# Nanobody variants against a Bifidobacterium DUF2442 domain-containing protein

The target is a DUF2442 domain-containing protein from Bifidobacterium.

Target sequence: MWVTDAVALDGSHVALRFSDGHCGVLDMSPYMDDGVFKRLRDPNVFKTARAGVSTVEWDNGTIDVAPETAYAQAVPFGA

Starting nanobody, numbered sequentially along the chain: QVQLQESGGGLVQAGGSLRLSCAASGSISDFYPKGWYRQAPGKEREFVATIFDDGSTFYADSVKGRFTISRDNAKNTVYLQMNSLKPEDTAVYYCAVIRMSSRDIDDEKYYWGQGTQVTVSS

Folding the sequences together gives this model.
Amino acid sequence: MWVTDAVALDGSHVALRFSDGHCGVLDMSPYMDDGVFKRLRDPNVFKTARAGVSTVEWDNGTIDVAPETAYAQAVPFGA
Amino acid sequence: QVQLQESGGGLVQAGGSLRLSCAASGSISDFYPKGWYRQAPGKEREFVATIFDDGSTFYADSVKGRFTISRDNAKNTVYLQMNSLKPEDTAVYYCAVIRMSSRDIDDEKYYWGQGTQVTVSS
């Protein structure tokens, strides 16, 4: 499973489409205290969200999330 | 060229309800998520709700349980049912189409409507 499309909704949420056609929203705020993800607190960095090769990435690929993590954490699988 | 037109805004007392509509003109893919944002005076535009092509929905915490997004693909129209309205819901409400399938980083990711005013009096 991989991310085919991504777009920032606001400063902490990104809408994702996956290779199975499913869409969801990933809340990045729980991760923003950790390492490289601290840079996502800057709205100018967060808005650069896009689909990379297999997952969502920011800042031209210097920040990304494992695709299995994005798939597992994206809402609305639980409606 | 895509154009979005919101309607259904107005003045309502706290606790009341309104239903917003967003009609799209031009070529819009049913594939794209549709959503609602709002902007209060002096504040940045904030996310309200989105509906995806598979029918799944996502809401901002501030509106969960009170607002319901829905769509009618045959009419190319998106709706926002707003119940239990509060004065803090006062804002201009914007319809949005989210172009998730664009691969060009310079492409516009959003089509925006012109907005409809919602005013909730205490």

All structures and binding effects described here are computed predictions rather than measurements.

## CDR2 and its neighbors on the target

The first variant carries S56K in CDR2 of the binder, where S56 only grazes target C23 and P76. Predicted affinity is essentially unchanged, and the starting design remains the baseline. K56 lies against target F77, but this contact brings no evident benefit, perhaps because ordering a flexible lysine costs about as much as the packing returns.

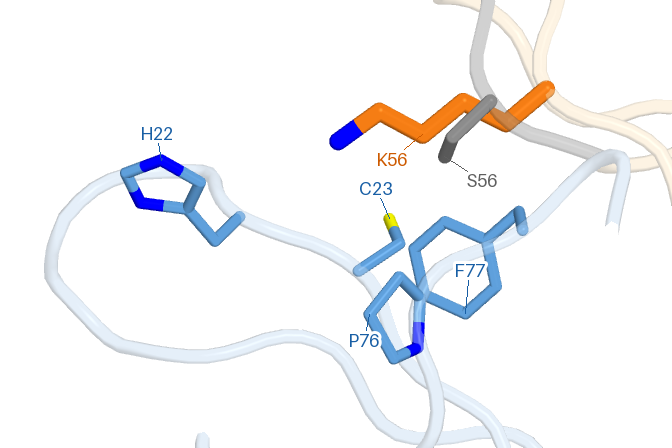
Binder mutation S56K near target H22, C23, P76 and F77, with the old side chain in gray, the new one in orange and target residues in blue. The close-ups each come from a single predicted structure, whose polar contacts are dashed; the description keeps to bonds found in a majority of the models.

S56G removes the same serine side chain, which brushes target C23 and P76. This variant scores above the baseline and replaces it. G56 makes only marginal contact with target F77, so direct packing does not explain the gain. Glycine may let the loop adopt a backbone shape less accessible to serine or lysine.

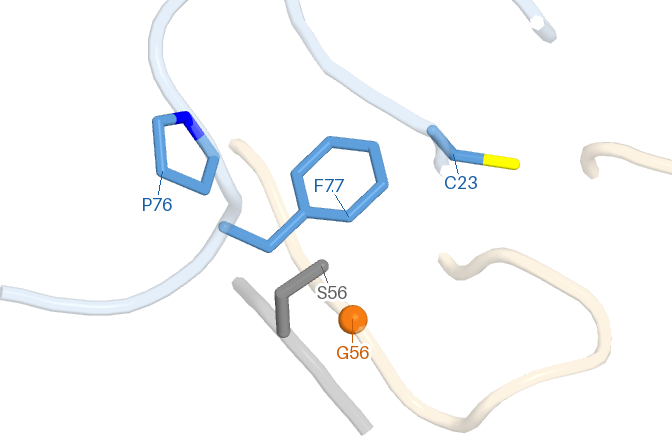
Binder mutation S56G beside target C23, P76 and F77.

The next variant pairs F58R in CDR2 with R103G in CDR3. F58 rests on target L9, H13 and V25, whereas R103 has no persistent partner. The pair is predicted to impair binding severely and is dropped. No reliable complex is obtained. A charged arginine plausibly suits the largely nonpolar patch poorly, although glycine could also loosen CDR3, and the two effects cannot be separated.

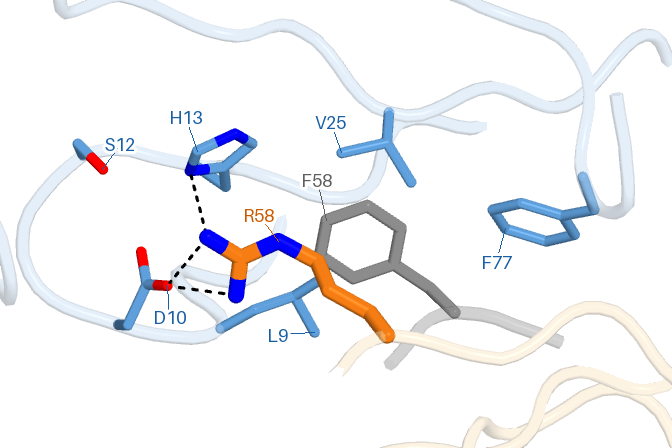
Binder mutation F58R with target L9, D10, S12, H13, V25 and F77.

T57P changes a CDR2 threonine that lightly touches target F77. Predicted affinity decreases, so T57 stays. P57 skims target F77 and G78, and elsewhere binder Y110 loses its packing on target V7. Proline restricts the backbone and lacks an amide hydrogen, either of which might disturb how CDR2 sits.

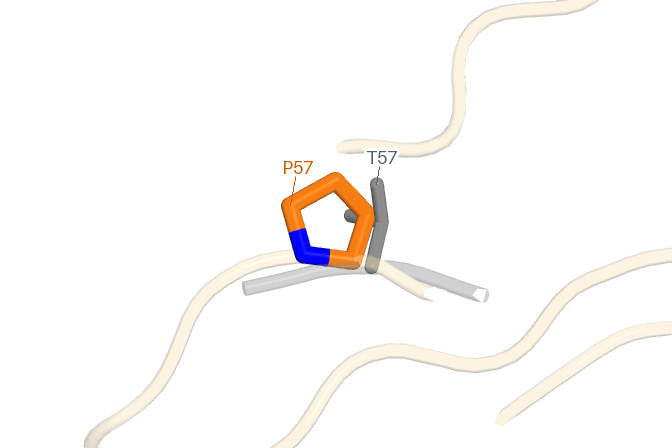
Binder mutation T57P, with no target residue near enough to be drawn.

D53L replaces the CDR2 aspartate that forms a salt bridge with target R17. The variant scores far below the baseline and is discarded. Its binding mode cannot be modelled with confidence. Leucine cannot pair with arginine and puts a nonpolar group near its charge, though a change in the loop's own shape could also contribute.

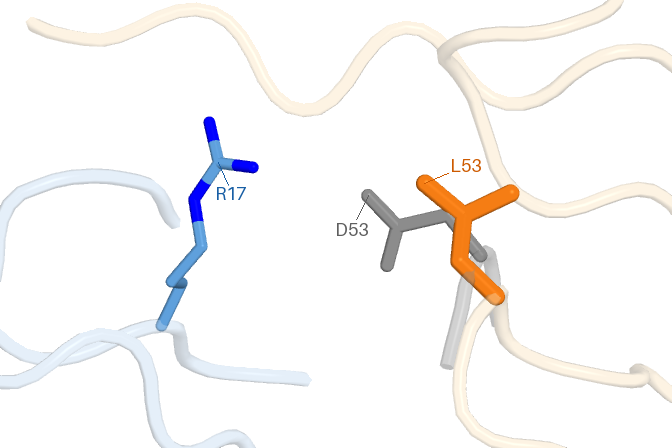
Binder mutation D53L opposite target R17.

## The surface around target A15 and C23

In CDR3, M100W alters a methionine that lies across target D5, A6, V7, A15 and L16. Predicted affinity increases sharply, and the variant becomes the baseline. W100 keeps these contacts and extends to target R17 and C23. Binder S101 gains a backbone hydrogen bond with target A6 and packing on R50, and binder D54 now meets target C23, while binder Y110 leaves target V7. The broad, rigid indole probably covers this strand surface more fully than methionine and helps seat the neighboring backbone.

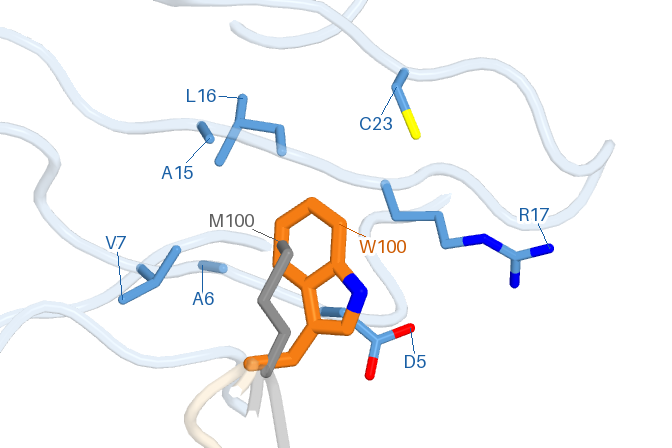
Binder mutation M100W against target D5, A6, V7, A15, L16, R17 and C23.

F52M and T57A in CDR2 are then combined with W100F. F52 contacts target A15, C23 and V25, T57 just reaches F77, and W100 spans the surface from D5 to C23. Together the mutations score far below the baseline, and the variant is set aside. The prediction yields no dependable pose. Shrinking both aromatic residues around target A15 and C23 may leave that area poorly covered, but no single mutation can be blamed.

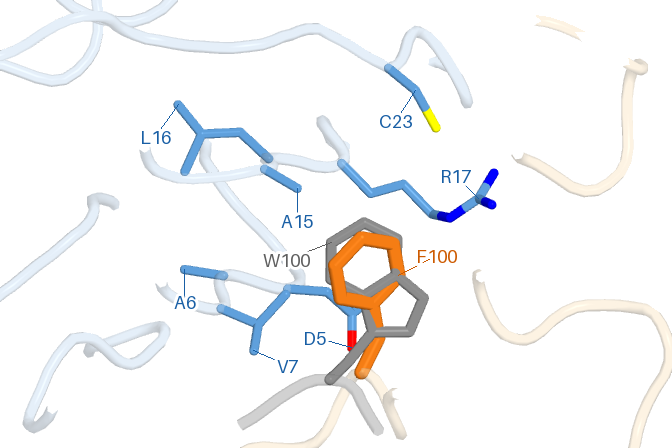
Binder mutation W100F with target D5, A6, V7, A15, L16, R17 and C23.

F52D puts an aspartate in place of the ring that sits on target A15, C23 and V25. It is predicted to impair binding strongly and is not kept. D52 contacts target F77 instead. CDR2 appears to shift, with binder T50 also meeting F77 and binder T57 making a backbone hydrogen bond with target G78. Meanwhile binder F31 loses target R17, and binder D54 loses its packing and hydrogen bond with target C23. The likely problem is a negative charge in nonpolar surroundings that cannot compensate for lost water.

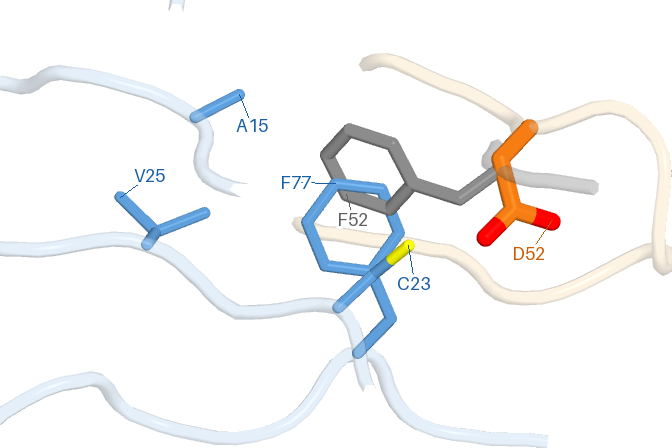
Binder mutation F52D near target A15, C23, V25 and F77.

Another variant joins T57S with W100N, changing both the threonine at the edge of target F77 and the tryptophan that covers D5 to V7, A15 to R17 and C23. Predicted affinity decreases steeply, and the baseline stands. S57 still grazes F77, but N100 reaches only target D5, through packing and a hydrogen bond. Binder S101 loses its backbone bonds with target A6 and A51 and its packing on R50. New contacts from binder T50 and F58 to target L9, and from binder R103 to target V53, do not compensate. Loss of the indole is the more plausible cause, although it is not tested alone.

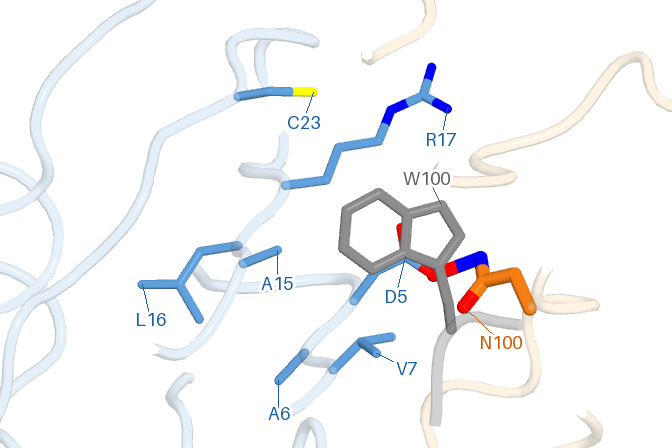
Binder mutation W100N with target D5, A6, V7, A15, L16, R17 and C23.

F52L substitutes leucine for the phenylalanine on target A15, C23 and V25. The mutation is predicted to improve binding and enters the baseline. L52 sits against target C23 and G24, giving up A15 and V25. With W100 also reaching C23, a smaller side chain may fit more comfortably here, provided it avoids the charge that aspartate brings.

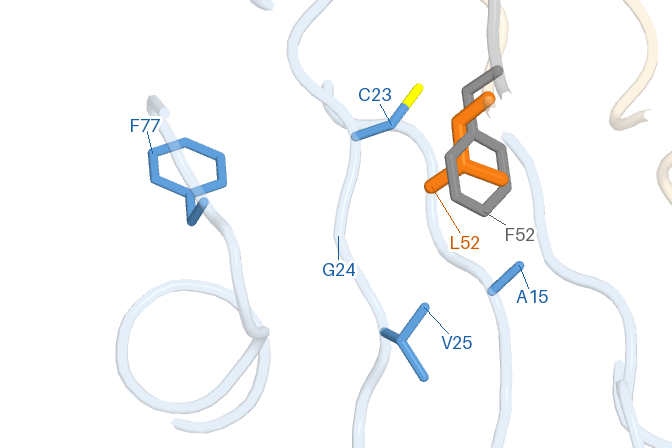
Binder mutation F52L beside target A15, C23, G24, V25 and F77.

## The regions near target R50 and F77

S102I changes a CDR3 serine in slight contact with target R50 and A51. The variant scores below the baseline and is not retained. I102 finds no stable partner, and nearby links disappear: the backbone bond between binder S101 and target A51, the salt bridge between binder R103 and target E57, and the hydrogen bond from binder K109 to the backbone of target K47. A bulky nonpolar residue seems to unsettle this part of the loop without adding packing.

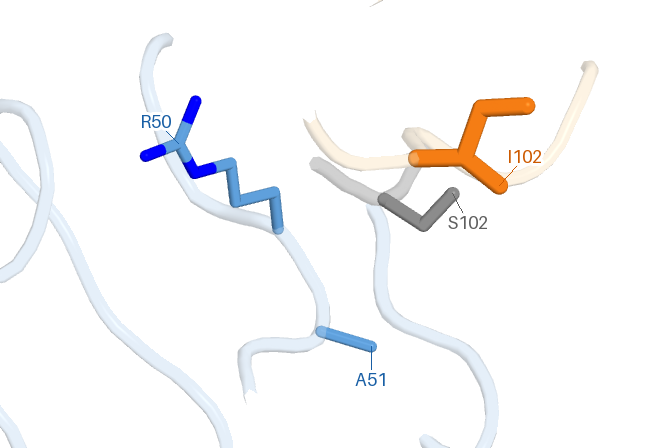
Binder mutation S102I near target R50 and A51.

The next variant alters each CDR, with P33L, T57A and S101Q. P33 and T57 make only glancing contact with target V7 and P76, respectively. S101 forms backbone hydrogen bonds with target A6 and A51 and leans on R50. Predicted affinity increases, and all three mutations are carried forward.

Q101 preserves the serine's contacts and adds target V7. L33 packs against target F77, as binder T50, L52 and F58 now also do, and A57 forms a backbone hydrogen bond with target G78. Binder F31 loses target D5, binder L52 loses target G24, and the salt bridge from binder D53 to target R17 opens, so that bridge appears dispensable in this arrangement. Enclosing F77 may account for the gain, but the individual contributions are unresolved.

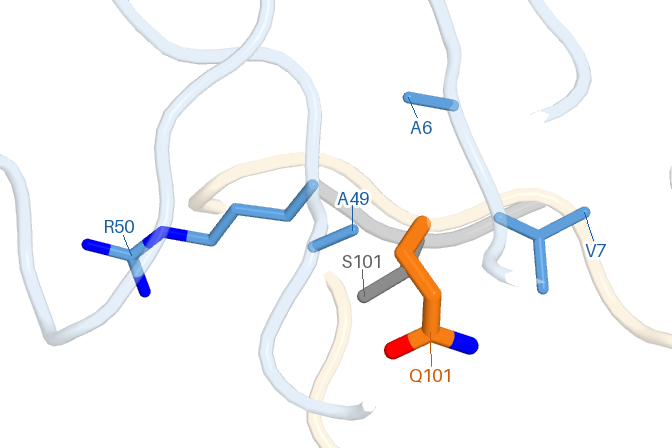
Binder mutation S101Q with target A6, V7, A49 and R50.

L52N and F58Y both add polarity to CDR2. L52 contacts target C23 and F77, and F58 lies on V25, V75 and F77. This pair scores above the baseline and is adopted. N52 and Y58 keep the same partners as their predecessors, so the contacts do not explain the improvement, and neither mutation can be credited alone. Position 52 evidently accepts a neutral amide in this setting, which suggests that charge, more than polarity, was the difficulty with aspartate.

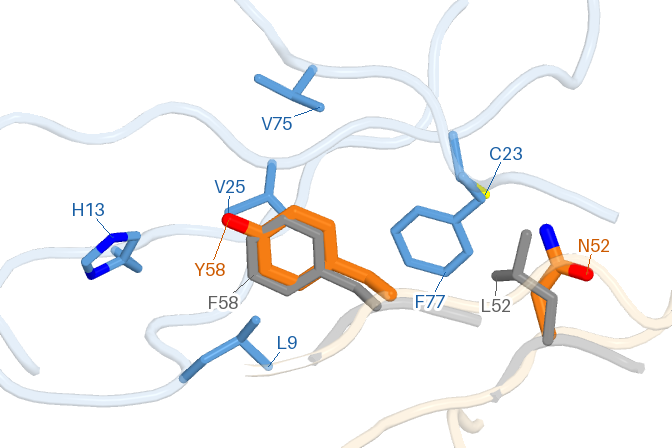
Binder mutations L52N and F58Y among target L9, H13, C23, V25, V75 and F77.

## CDR3 along target T4 to A8

S102T adds a methyl group to the serine that now brushes target T4, R50 and A51. The variant scores level with the baseline, which keeps S102. T102 additionally skims target D5, while binder K109 loses its hydrogen bond to the target K47 backbone. Threonine is probably tolerated better than isoleucine because it remains small and polar.

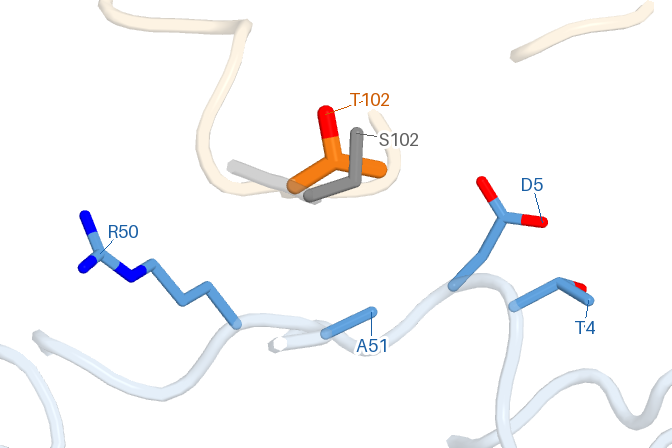
Binder mutation S102T near target T4, D5, R50 and A51.

S102T is also tested together with I28V in CDR1 and Y110F in CDR3. I28 has no lasting target contact, S102 lies at the fringe of target T4, R50 and A51, and Y110 hydrogen-bonds to the backbone of target A8. Predicted affinity hardly moves, and the baseline is unchanged. V28 stays clear of the target, T102 again picks up a light contact with D5, and F110 only grazes A8 and L9. The tyrosine's hydrogen bond seems to contribute little, unless another mutation offsets its loss.

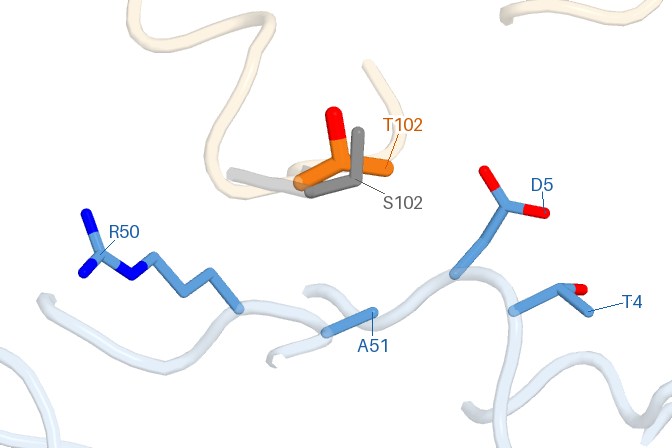
Binder mutation S102T, from the combined variant, with target T4, D5, R50 and A51.

Q101I replaces the glutamine whose backbone bonds with target A6 and A51 and which packs against V7 and R50. It is predicted to impair binding greatly and is rejected. I101 retains just a faint contact with target D5. Binder R103 loses its backbone bond with target A51 and its packing on G52, and binder N52 leaves target C23. New contacts of binder F47, Y58 and Y110 with target D10, H13 and V7, respectively, point to a shifted pose. Unlike serine and glutamine, isoleucine is nonpolar and branches next to the backbone, which may prevent the close approach that the hydrogen bonds require.

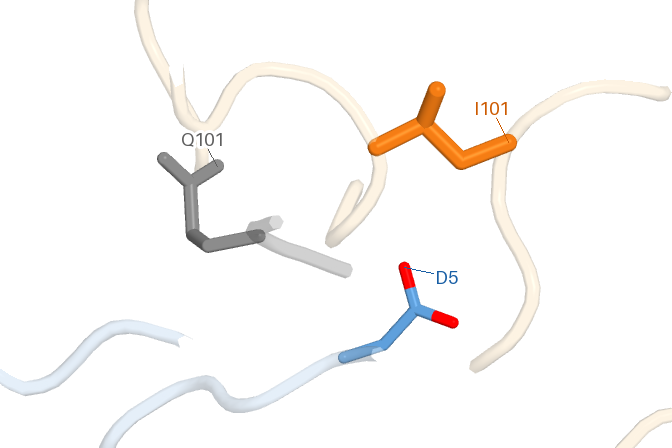
Binder mutation Q101I near target D5, with the old binder superimposed on the new pose.

## The resulting interface

The best design is the baseline reached with L52N and F58Y. Relative to the start it carries P33L, F52N, S56G, T57A, F58Y, M100W and S101Q. Its predicted affinity is far higher, and its interface is modelled with confidence.

Final sequence: QVQLQESGGGLVQAGGSLRLSCAASGSISDFYLKGWYRQAPGKEREFVATINDDGGAYYADSVKGRFTISRDNAKNTVYLQMNSLKPEDTAVYYCAVIRWQSRDIDDEKYYWGQGTQVTVSS

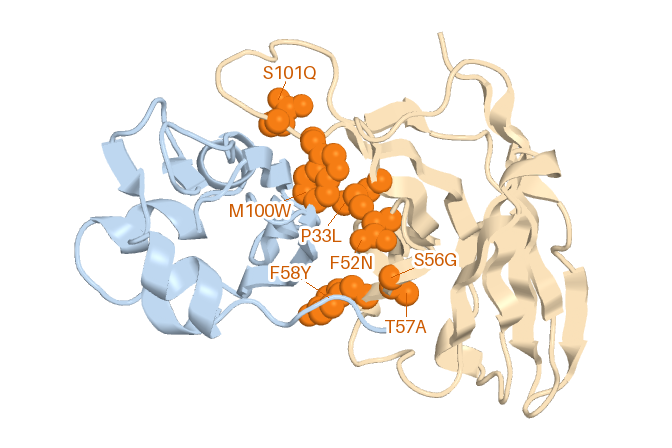
The whole final complex, with the target in pale blue, the binder in pale orange and side chains that differ from the start as orange spheres.

The predictions most clearly favor tryptophan at binder position 100, covering target D5 to V7, A15 to R17 and C23. Beside it, they favor a polar residue such as glutamine or serine at 101, whose backbone pairs with target A6 and A51, and a small polar residue at 102. Binder I98 adds packing on target V7, and binder R103 holds the target loop from R50 to G52.

On the CDR2 side, the favored arrangement surrounds target F77 with binder L33, T50, a medium-sized neutral residue at 52 and an aromatic ring at 58, which also covers target V25 and V75. Glycine is preferred at 56, and the backbone of binder A57 bonds with target G78. Framework residues Y37 and F47 rest on target L9. These were never varied, so their importance is untested.

The predictions disfavor aspartate at 52, leucine at 53, proline at 57 and isoleucine at 101 or 102. Smaller residues at 100 and arginine at 58 also fare poorly, although they appear only in combined variants.